The target was a DUF192 domain-containing protein from Myxococcia, and the sequence used may be just one domain of it. Its binding site combined an exposed, aromatic-rich strand with a short helix and nearby loops.

Target sequence: MKRGRIPCFTLMTALLVLACSNADSEPPPDAWVEIESKRIAVELAETPADQAKGLGYREDLPWNTGMYFTYDRPAFYSFWMKGMRFPIDIVWIRAGRIVDLHRDVPFEPGGNGPTLQPREIIDAVLEVPAGYAAANGWRIGNRVRLDRPNEASNPTH

The starting design, a 64-residue minibinder: MDKEEKVQALLMELYEILDGDYDEEDIERMERIIKEIKEISGDDIDVKLIEFDGKLYLNITFKA

A model of the two together, with the target as the first chain:
Amino acid sequence: MKRGRIPCFTLMTALLVLACSNADSEPPPDAWVEIESKRIAVELAETPADQAKGLGYREDLPWNTGMYFTYDRPAFYSFWMKGMRFPIDIVWIRAGRIVDLHRDVPFEPGGNGPTLQPREIIDAVLEVPAGYAAANGWRIGNRVRLDRPNEASNPTH
Amino acid sequence: MDKEEKVQALLMELYEILDGDYDEEDIERMERIIKEIKEISGDDIDVKLIEFDGKLYLNITFKA
């Protein structure tokens, strides 16, 4: 390239790209979870297929996001870190309150990783990035609210 | 019936037994159902009977 000077990007780049845009292009979440005035965008894992898949094989979990697992029946639901590529915090929930917390749960690259079990029966789980629970001061007894969008409210126009 | 639907039906059968007055024969049946779930699901889901406070529960393991 000489340089002089180059005409601007007629080089094809862009084919003329003209865009001007601003940052807020993320898709809407499935729901929101609120704990102690902190509101987190979540994906819902409500079906057995979604629950079996979890966060496995993903590259990361963005800060301020999570996955919220719901179950029809209280039971001991354990979580296995196989297939995970990053550490997480696991928040164990019963009747809208935190009943157990596992922070900084490690993963094992290419291996099986640990299995985590709550200390009592639970009906929901929130998975968030490792360190997120500590950063927000979450602890056993905190109230958890799930805020779902109303699915029947948007008929086609 | 696909694999996921079969596993769900087997889990419901386990809960129906646990919700009733089960005896030793029912526990043996639950163990056979759990083995069948393992054969269908491999690593995707694991189910065990555990005792807590003198009562039987399911411990269901998922991938995180």
């Amino acid at each position: 390239m000489k340089r002089g000077r180059i005409p601007c990007f007629t080089l094809m780049t862009a084919l003329l790209v003209l865009a001007c845009s601003n940052a807020d292009s993320e898709p809407p979440p499935d729901a929101w979870v609120e704990i102690e005035s902190k509101r987190i965008a979540v994906e819902l894992a409500e079906t057995p297929a979604d629950q079996a898949k979890g966060l496995g094989y993903r590259e990361d979990l963005p800060w301020n996001t999570g996955m919220y697992f719901t179950y029809d029946r209280p039971a001991f639901y354990s979580f296995w870190m196989k297939g995970m590529r990053f550490p997480i915090d696991i928040v164990w929930i019963r009747a809208g309150r935190i009943v157990d917390l596992h922070r900084d749960v490690p993963f094992e690259p290419g291996g099986n990783g640990p299995t985590l079990q709550p200390r009592e029966i639970i009906d929901a789980v929130l998975e968030v990035p490792a360190g997120y629970a500590a950063a927000n001061g979450w602890r056993i007894g905190n109230r958890v609210r799930l805020d779902r969008p109303n699915e029947a409210s948007n008929p086609t126009h | 019936m696909d694999k996921e639907e079969k596993v769900q039906a087997l889990l419901m059968e386990l809960y129906e037994i646990l919700d009733g007055d089960y005896d030793e024969e029912d526990i043996e049946r639950m163990e056979r159902i759990i083995k069948e779930i393992k054969e269908i699901s491999g690593d995707d889901i694991d189910v065990k009977l555990i005792e807590f406070d003198g009562k039987l529960y399911l411990n269901i393991t998922f991938k995180a």

The binder's second strand paired with target residues F76 to W80, while its first helix lay against the target's R73. Each candidate was made from the best design so far, called the baseline, and compared with it. All structures and binding effects described here were computed, and none was measured.

## Candidate 1: M12D

M12D made no appreciable difference to predicted affinity, and the baseline stayed as it was. The position sat in the binder's first helix, where neither methionine nor aspartate held a lasting contact with the target. That probably explained why a switch from hydrophobic to acidic mattered so little.

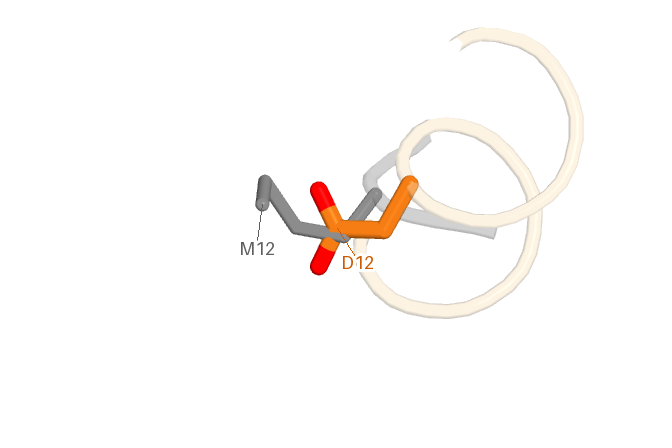
M12D, with no target residue near enough to draw; close-ups show the old side chain in gray, the new one in orange and target residues in blue. Here and below, any dashes link polar atoms that lie close in one sampled model; some don't hold up in repeat predictions, and the text doesn't count them.

## Candidate 2: T61Y

For T61Y, in the binder's second strand, the predicted effect was negative, so threonine was kept. Threonine had rested against the target's S78, and tyrosine reached T115 as well. Elsewhere, binder Q8 met target P48, binder I45 met target A52, and binder Y15 hydrogen-bonded to target Y77. These additions did not explain the loss, though a compact, beta-branched residue may simply have suited the strand better.

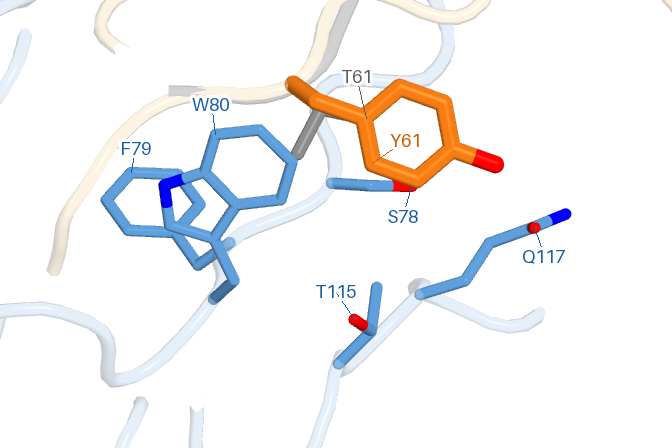
T61Y with the target's S78, F79, W80, T115 and Q117.

## Candidate 3: A64F

A64F, at the binder's C-terminus, brought a large predicted loss and was dropped. Alanine had made backbone hydrogen bonds with the target's L55 and W80 while nestling against F79 and M84. With phenylalanine, the binder could not be placed reliably on the target. The likely reason was that a ring could not fit where a methyl group had.

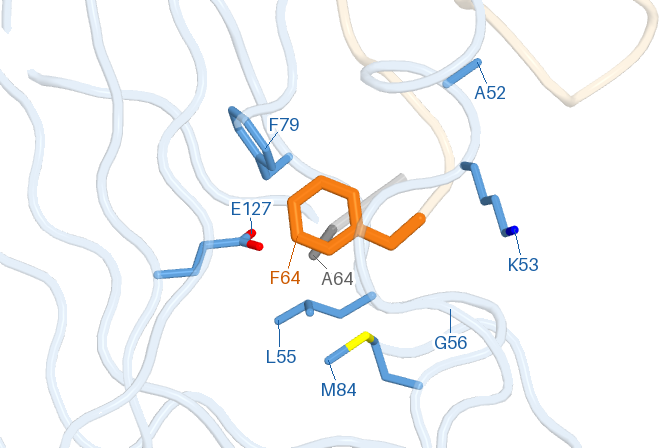
A64F laid onto the baseline's pose, with target residues including L55, G56, F79 and M84.

## Candidate 4: A64S

Predicted affinity fell sharply with A64S, and alanine stayed. Again no trustworthy complex emerged, although serine adds only a hydroxyl. Bulk alone therefore could not account for both results at this terminal position. The spot beside the target's F79 and M84 seemed to need a side chain that was both small and nonpolar.

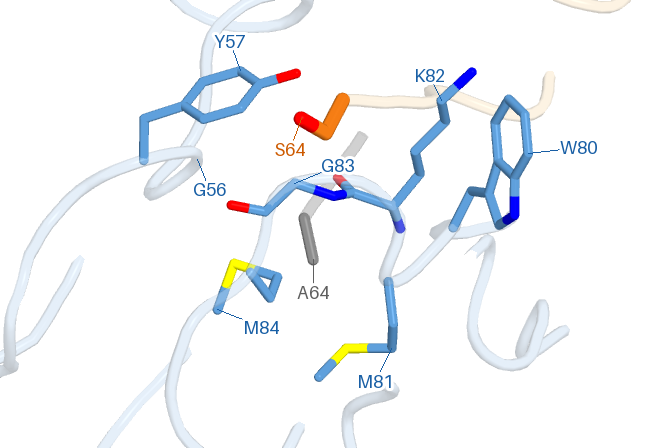
A64S laid onto the baseline's pose, with target residues including G56, W80, M81 and M84.

## Candidate 5: L11I

L11I was expected to be a stronger binder and became the baseline. Neither leucine nor isoleucine at this first-helix position engaged the target consistently, but the binder's nearby Q8 now leaned on the target's P48. The differently branched side chain may have adjusted how the helix sat, making any benefit indirect.

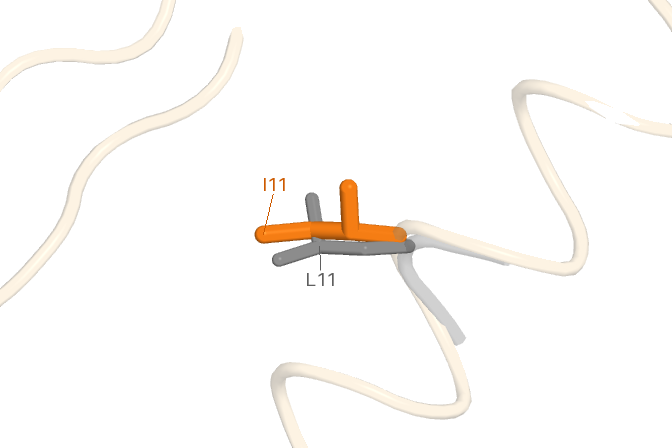
L11I, with no target residue close enough to be shown.

## Candidate 6: D2T

D2T gave a predicted gain and was carried forward alongside L11I. The residue lay in the loop at the binder's N-terminus and had no persistent target contact before or after. The change removed a negative charge just ahead of the first helix, but the contacts offered no explanation for the result.

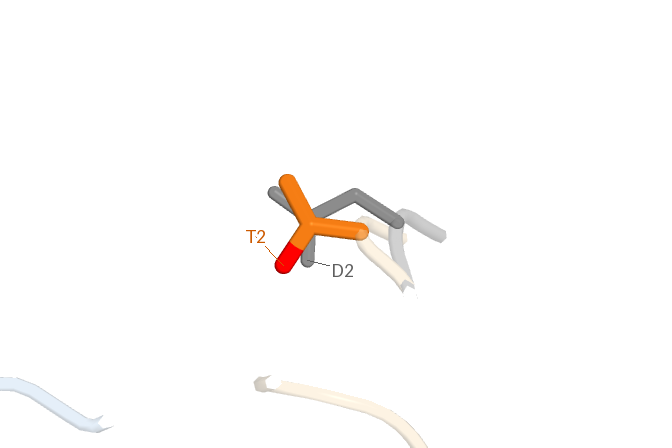
D2T, with no target residue within drawing range.

## Candidate 7: Y15H

With Y15H, predicted affinity rose, and histidine joined the baseline. Both rings lay against the target's R73 from the binder's first helix, and after the change the binder's M12 touched R73 too. Flat rings can stack on an arginine side chain, and the smaller one perhaps preserved that contact while letting the preceding helical turn come closer.

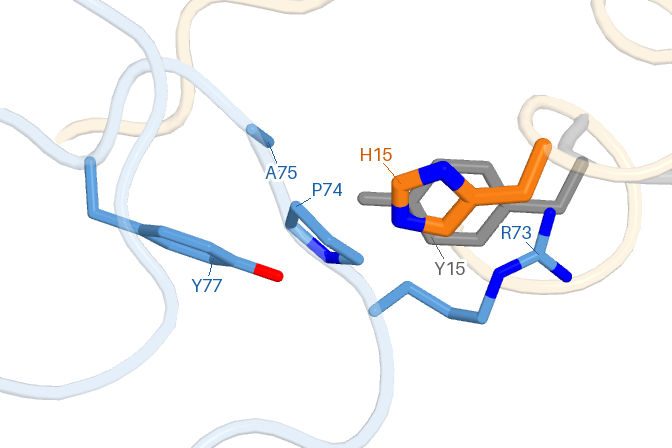
Y15H with the target's R73, P74, A75 and Y77.

## Candidate 8: F62Y

The predicted effect of F62Y was positive, so it was added to the baseline. Like phenylalanine, tyrosine sat in the binder's second strand against the target's Q51, Y71 and Y77, with backbone hydrogen bonds to S78 and W80. The hydroxyl may have suited these partly polar neighbours, but no new hydrogen bond appeared to support that idea.

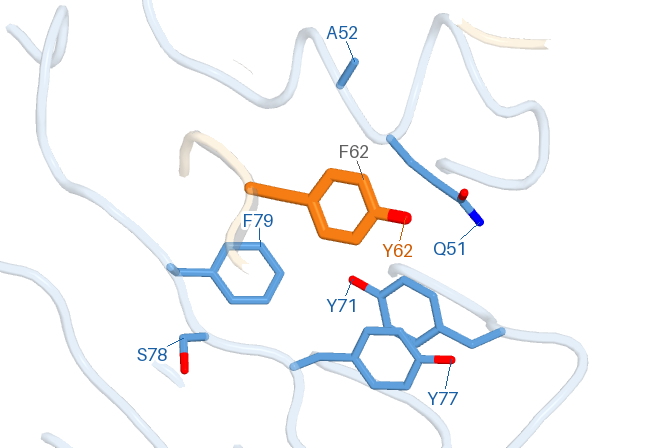
F62Y with target residues including Q51, Y71, Y77 and S78.

## Candidate 9: K63Q

K63Q, at the end of the binder's second strand, was expected to be a weaker binder and was set aside. Lysine had only grazed the target's Q51, A52, G54, F79, W80 and K82. Glutamine pressed against target K53 and G56 and hydrogen-bonded to the backbone of K82.

Binder T61 also picked up target F79 and W80, and binder Y62 picked up F79. However, the binder's D43 and I45 came away from target W80 and A52, respectively. Releasing that binder loop may have cost more than the new contacts returned.

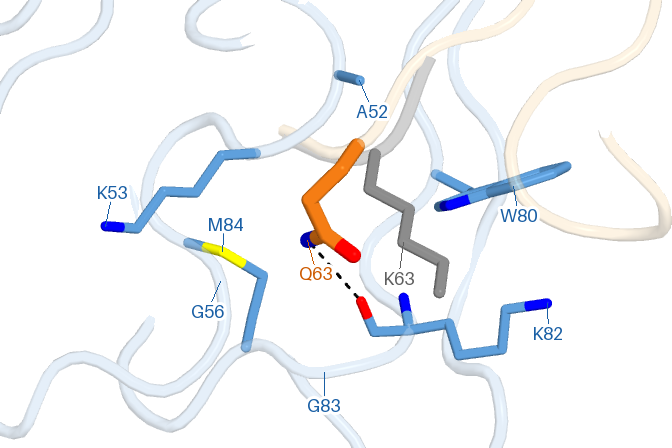
K63Q with target residues including K53, G56, W80 and K82.

## Candidate 10: Q8I

Q8I, in the binder's first helix, produced a large predicted loss and was not kept. Isoleucine touched the target's P48 just as glutamine had, so the contacts left the drop unexplained. Possibly a beta-branched side chain with no polar group sat poorly at this point on the helix.

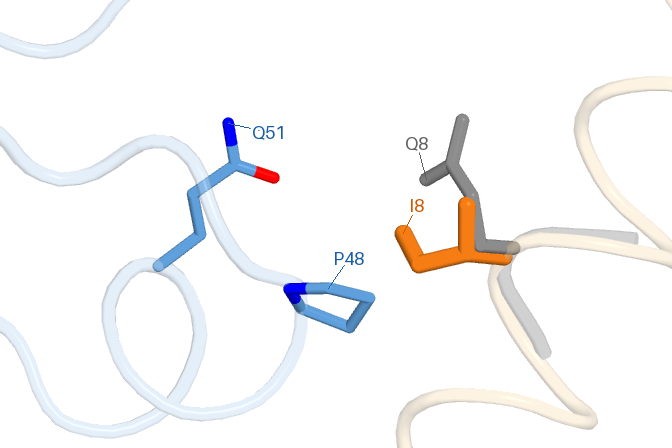
Q8I beside the target's P48 and Q51.

## Candidate 11: Y62Q

Predicted affinity fell with Y62Q, and tyrosine remained. Glutamine preserved the second strand's backbone bonds to the target's S78 and W80, hydrogen-bonded to Y71 and the backbone of Q51, and touched F79. Binder T61 also gained target W80. But the ring's packing against target Q51, Y71 and Y77 was gone, as were the contacts of binder D43 and I45 with target W80 and A52. New hydrogen bonds apparently could not replace a broad aromatic surface.

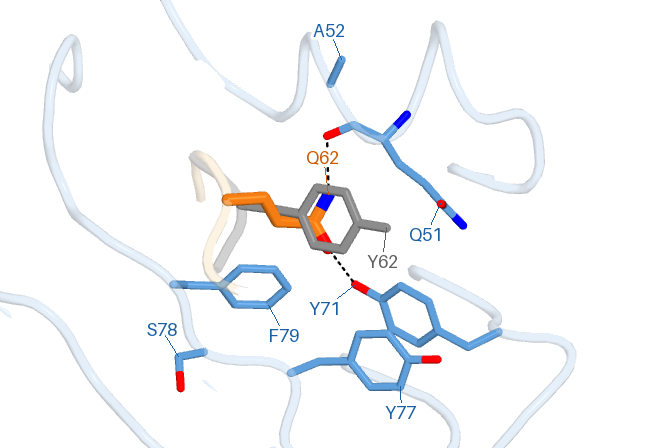
Y62Q with target residues including Q51, Y71, Y77 and F79.

## Candidate 12: N59F

N59F came out as a predicted loss, leaving the baseline unchanged. From the binder's second strand, asparagine had lain against the target's F76 and hydrogen-bonded to S78. Phenylalanine touched F76, S78 and Q117 but could not make that bond, and binder I45 lost target A52. The serine and glutamine on this patch probably favoured a polar partner.

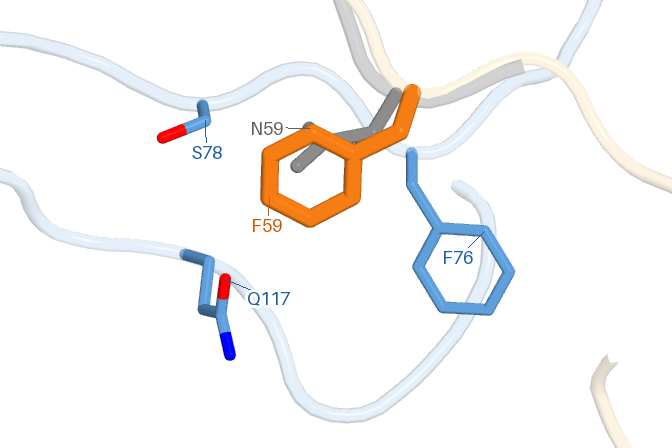
N59F with the target's F76, S78 and Q117.

## Candidate 13: I60K

The predicted effect of I60K was strongly negative, and it was discarded. Isoleucine had sat in the middle of the paired strand, making backbone hydrogen bonds with the target's F76 and S78 and resting its side chain on Y77. With lysine, no dependable binding arrangement was found. A long, charged side chain presumably fitted badly into this hydrophobic contact.

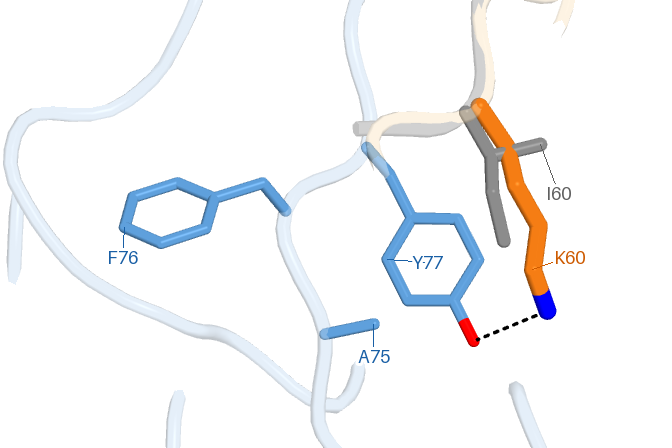
I60K laid onto the baseline's pose, with the target's A75, F76 and Y77.

## Candidate 14: K63Y

K63Y lowered predicted affinity, so lysine stayed at the end of the second strand. Tyrosine settled against the target's K82, which lysine had merely brushed. Binder D46 gained target W80, and binder T61 gained F79 and W80. Meanwhile binder D43, I45 and Y62 lost target W80, A52 and Y71, respectively. As with K63Q, firmer contact here seemed to come at the expense of neighbouring interactions.

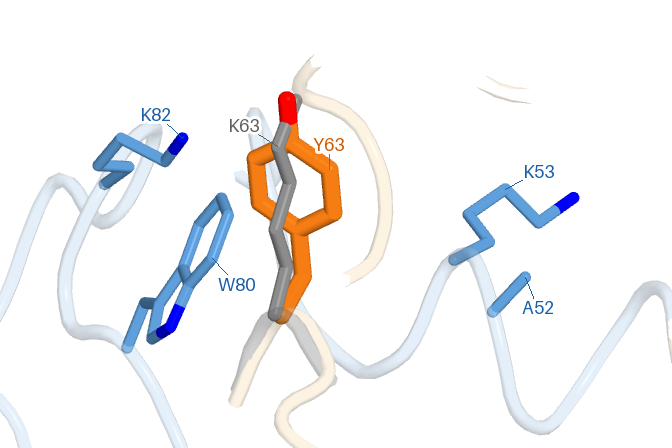
K63Y with the target's A52, K53, W80 and K82.

## Candidate 15: Q8W

Q8W left predicted affinity about level and was not adopted. Tryptophan kept the first helix in touch with the target's P48 and added a hydrogen bond to D72. Since so large a residue was tolerated, size was unlikely to have been the problem with Q8I. Glutamine and tryptophan can both donate a hydrogen bond and neither is beta-branched, and either feature might have mattered.

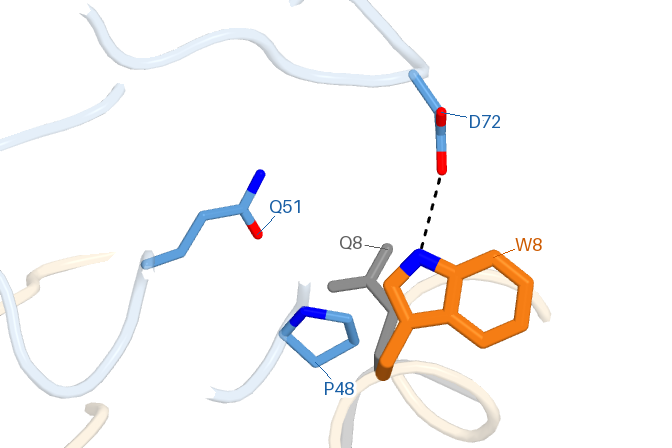
Q8W with the target's P48, Q51 and D72.

## Candidate 16: I60L

I60L was expected to bind more weakly, and isoleucine was retained. Leucine made the same backbone bonds to the target's F76 and S78 and the same contact with Y77, so the contacts did not separate the two. Isoleucine's greater preference for strands, or its exact shape, may have been responsible. The predicted loss was milder than with lysine, consistent with a need for hydrophobicity as well as fit.

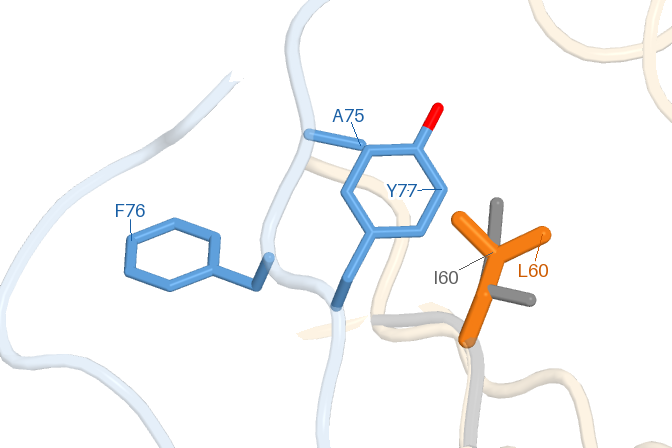
I60L with the target's A75, F76 and Y77.

## Candidate 17: Y62E

With Y62E, predicted affinity fell steeply, and the change was not carried forward. Tyrosine had filled the space by the target's Q51, Y71 and Y77, whereas the glutamate variant yielded no credible bound structure. Glutamine, similar in size but neutral, had cost less at this strand position. That suggested a penalty for placing a negative charge among the target's rings, on top of losing the binder's own ring.

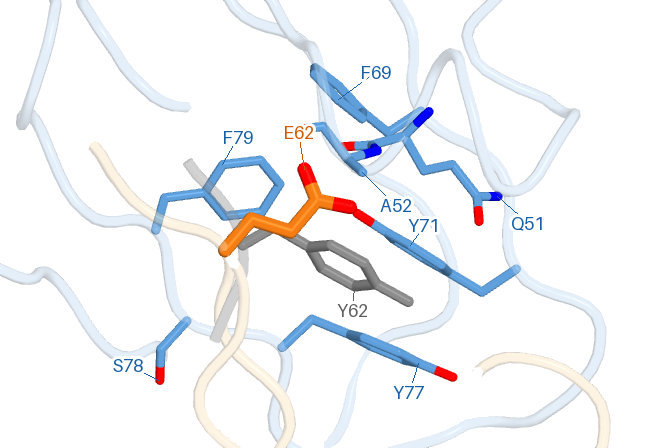
Y62E laid onto the baseline's pose, with target residues including Q51, F69, Y71 and Y77.

## Candidate 18: D43R

The predicted effect of D43R was essentially neutral, and the baseline kept aspartate. Both side chains touched the target's W80 from a binder loop. The starting design's salt bridge from D43 to target K82 was no longer seen in the baseline, which may be why reversing the charge mattered so little.

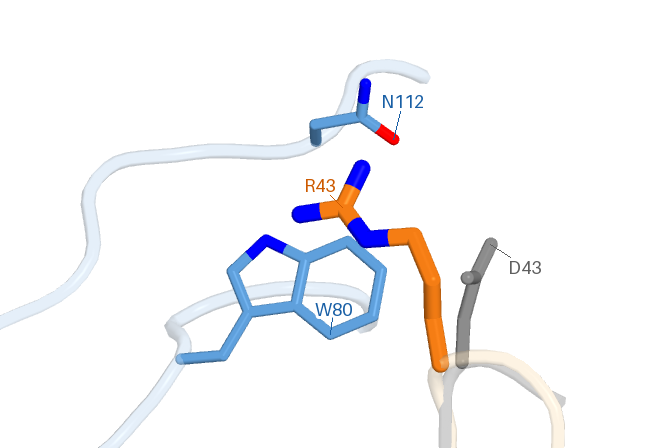
D43R with the target's W80 and N112.

## Candidate 19: M12Q

M12Q brought neither a predicted gain nor a loss, so methionine stayed. It had been lying against the target's R73, which glutamine only skimmed. Together with M12D, tested before that contact formed, this suggested that the position contributed little to the first helix's hold on the target.

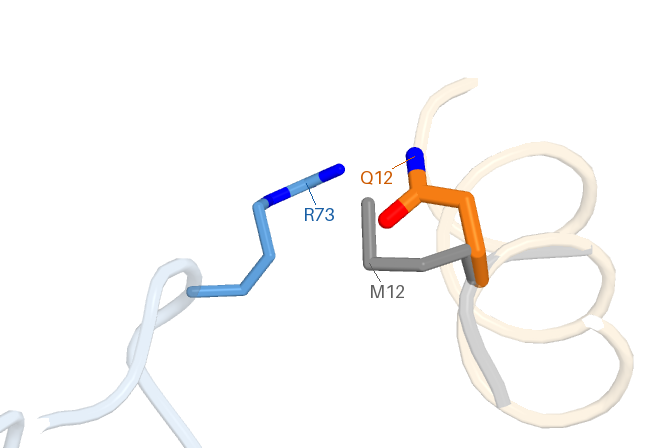
M12Q beside the target's R73.

## What this target wants from a binder

The best design overall was D2T+L11I+Y15H+F62Y. It showed a large predicted gain over the start, and its interface was modelled with confidence.

Final sequence: MTKEEKVQALIMELHEILDGDYDEEDIERMERIIKEIKEISGDDIDVKLIEFDGKLYLNITYKA

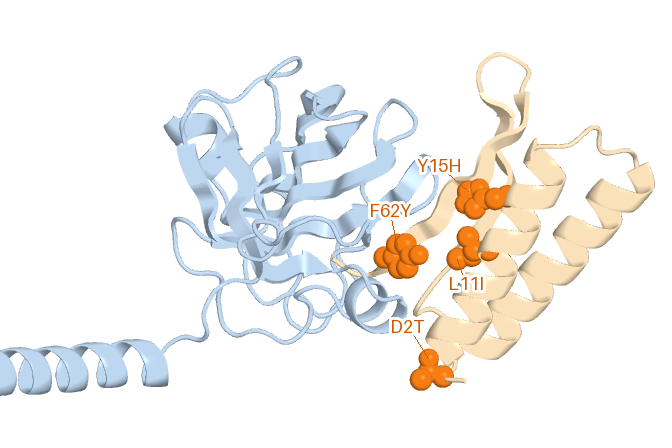
The final complex, with the target in pale blue, the binder in pale orange and the side chains that differ from the start as orange spheres.

The predictions favoured a binder strand paired with the target's F76 to W80, held through the backbones of binder residues 58, 60, 62 and 64. Along it, they preferred a hydrogen-bonding asparagine at 59, isoleucine at 60 against target Y77, and a compact threonine at 61. Position 62 called for an aromatic ring, with tyrosine the best tried, and 64 for a small, nonpolar alanine. Lysine at 63 did better than either replacement despite its light contact. Binder I50, F52 and Y57 also covered target F76, though they were never varied.

On the binder's first helix, the predictions favoured histidine at 15 against target R73, which also formed a salt bridge with the untested binder D19. Binder I11 and T2 helped without steady target contacts of their own, while positions 12 and 43 tolerated the changes tried.

The computed results argued most strongly against charged replacements at binder positions 60 and 62, a bulky or polar residue at 64, and isoleucine at 8. They also gave little reason to chase extra contacts, since several candidates that added them were expected to be weaker binders.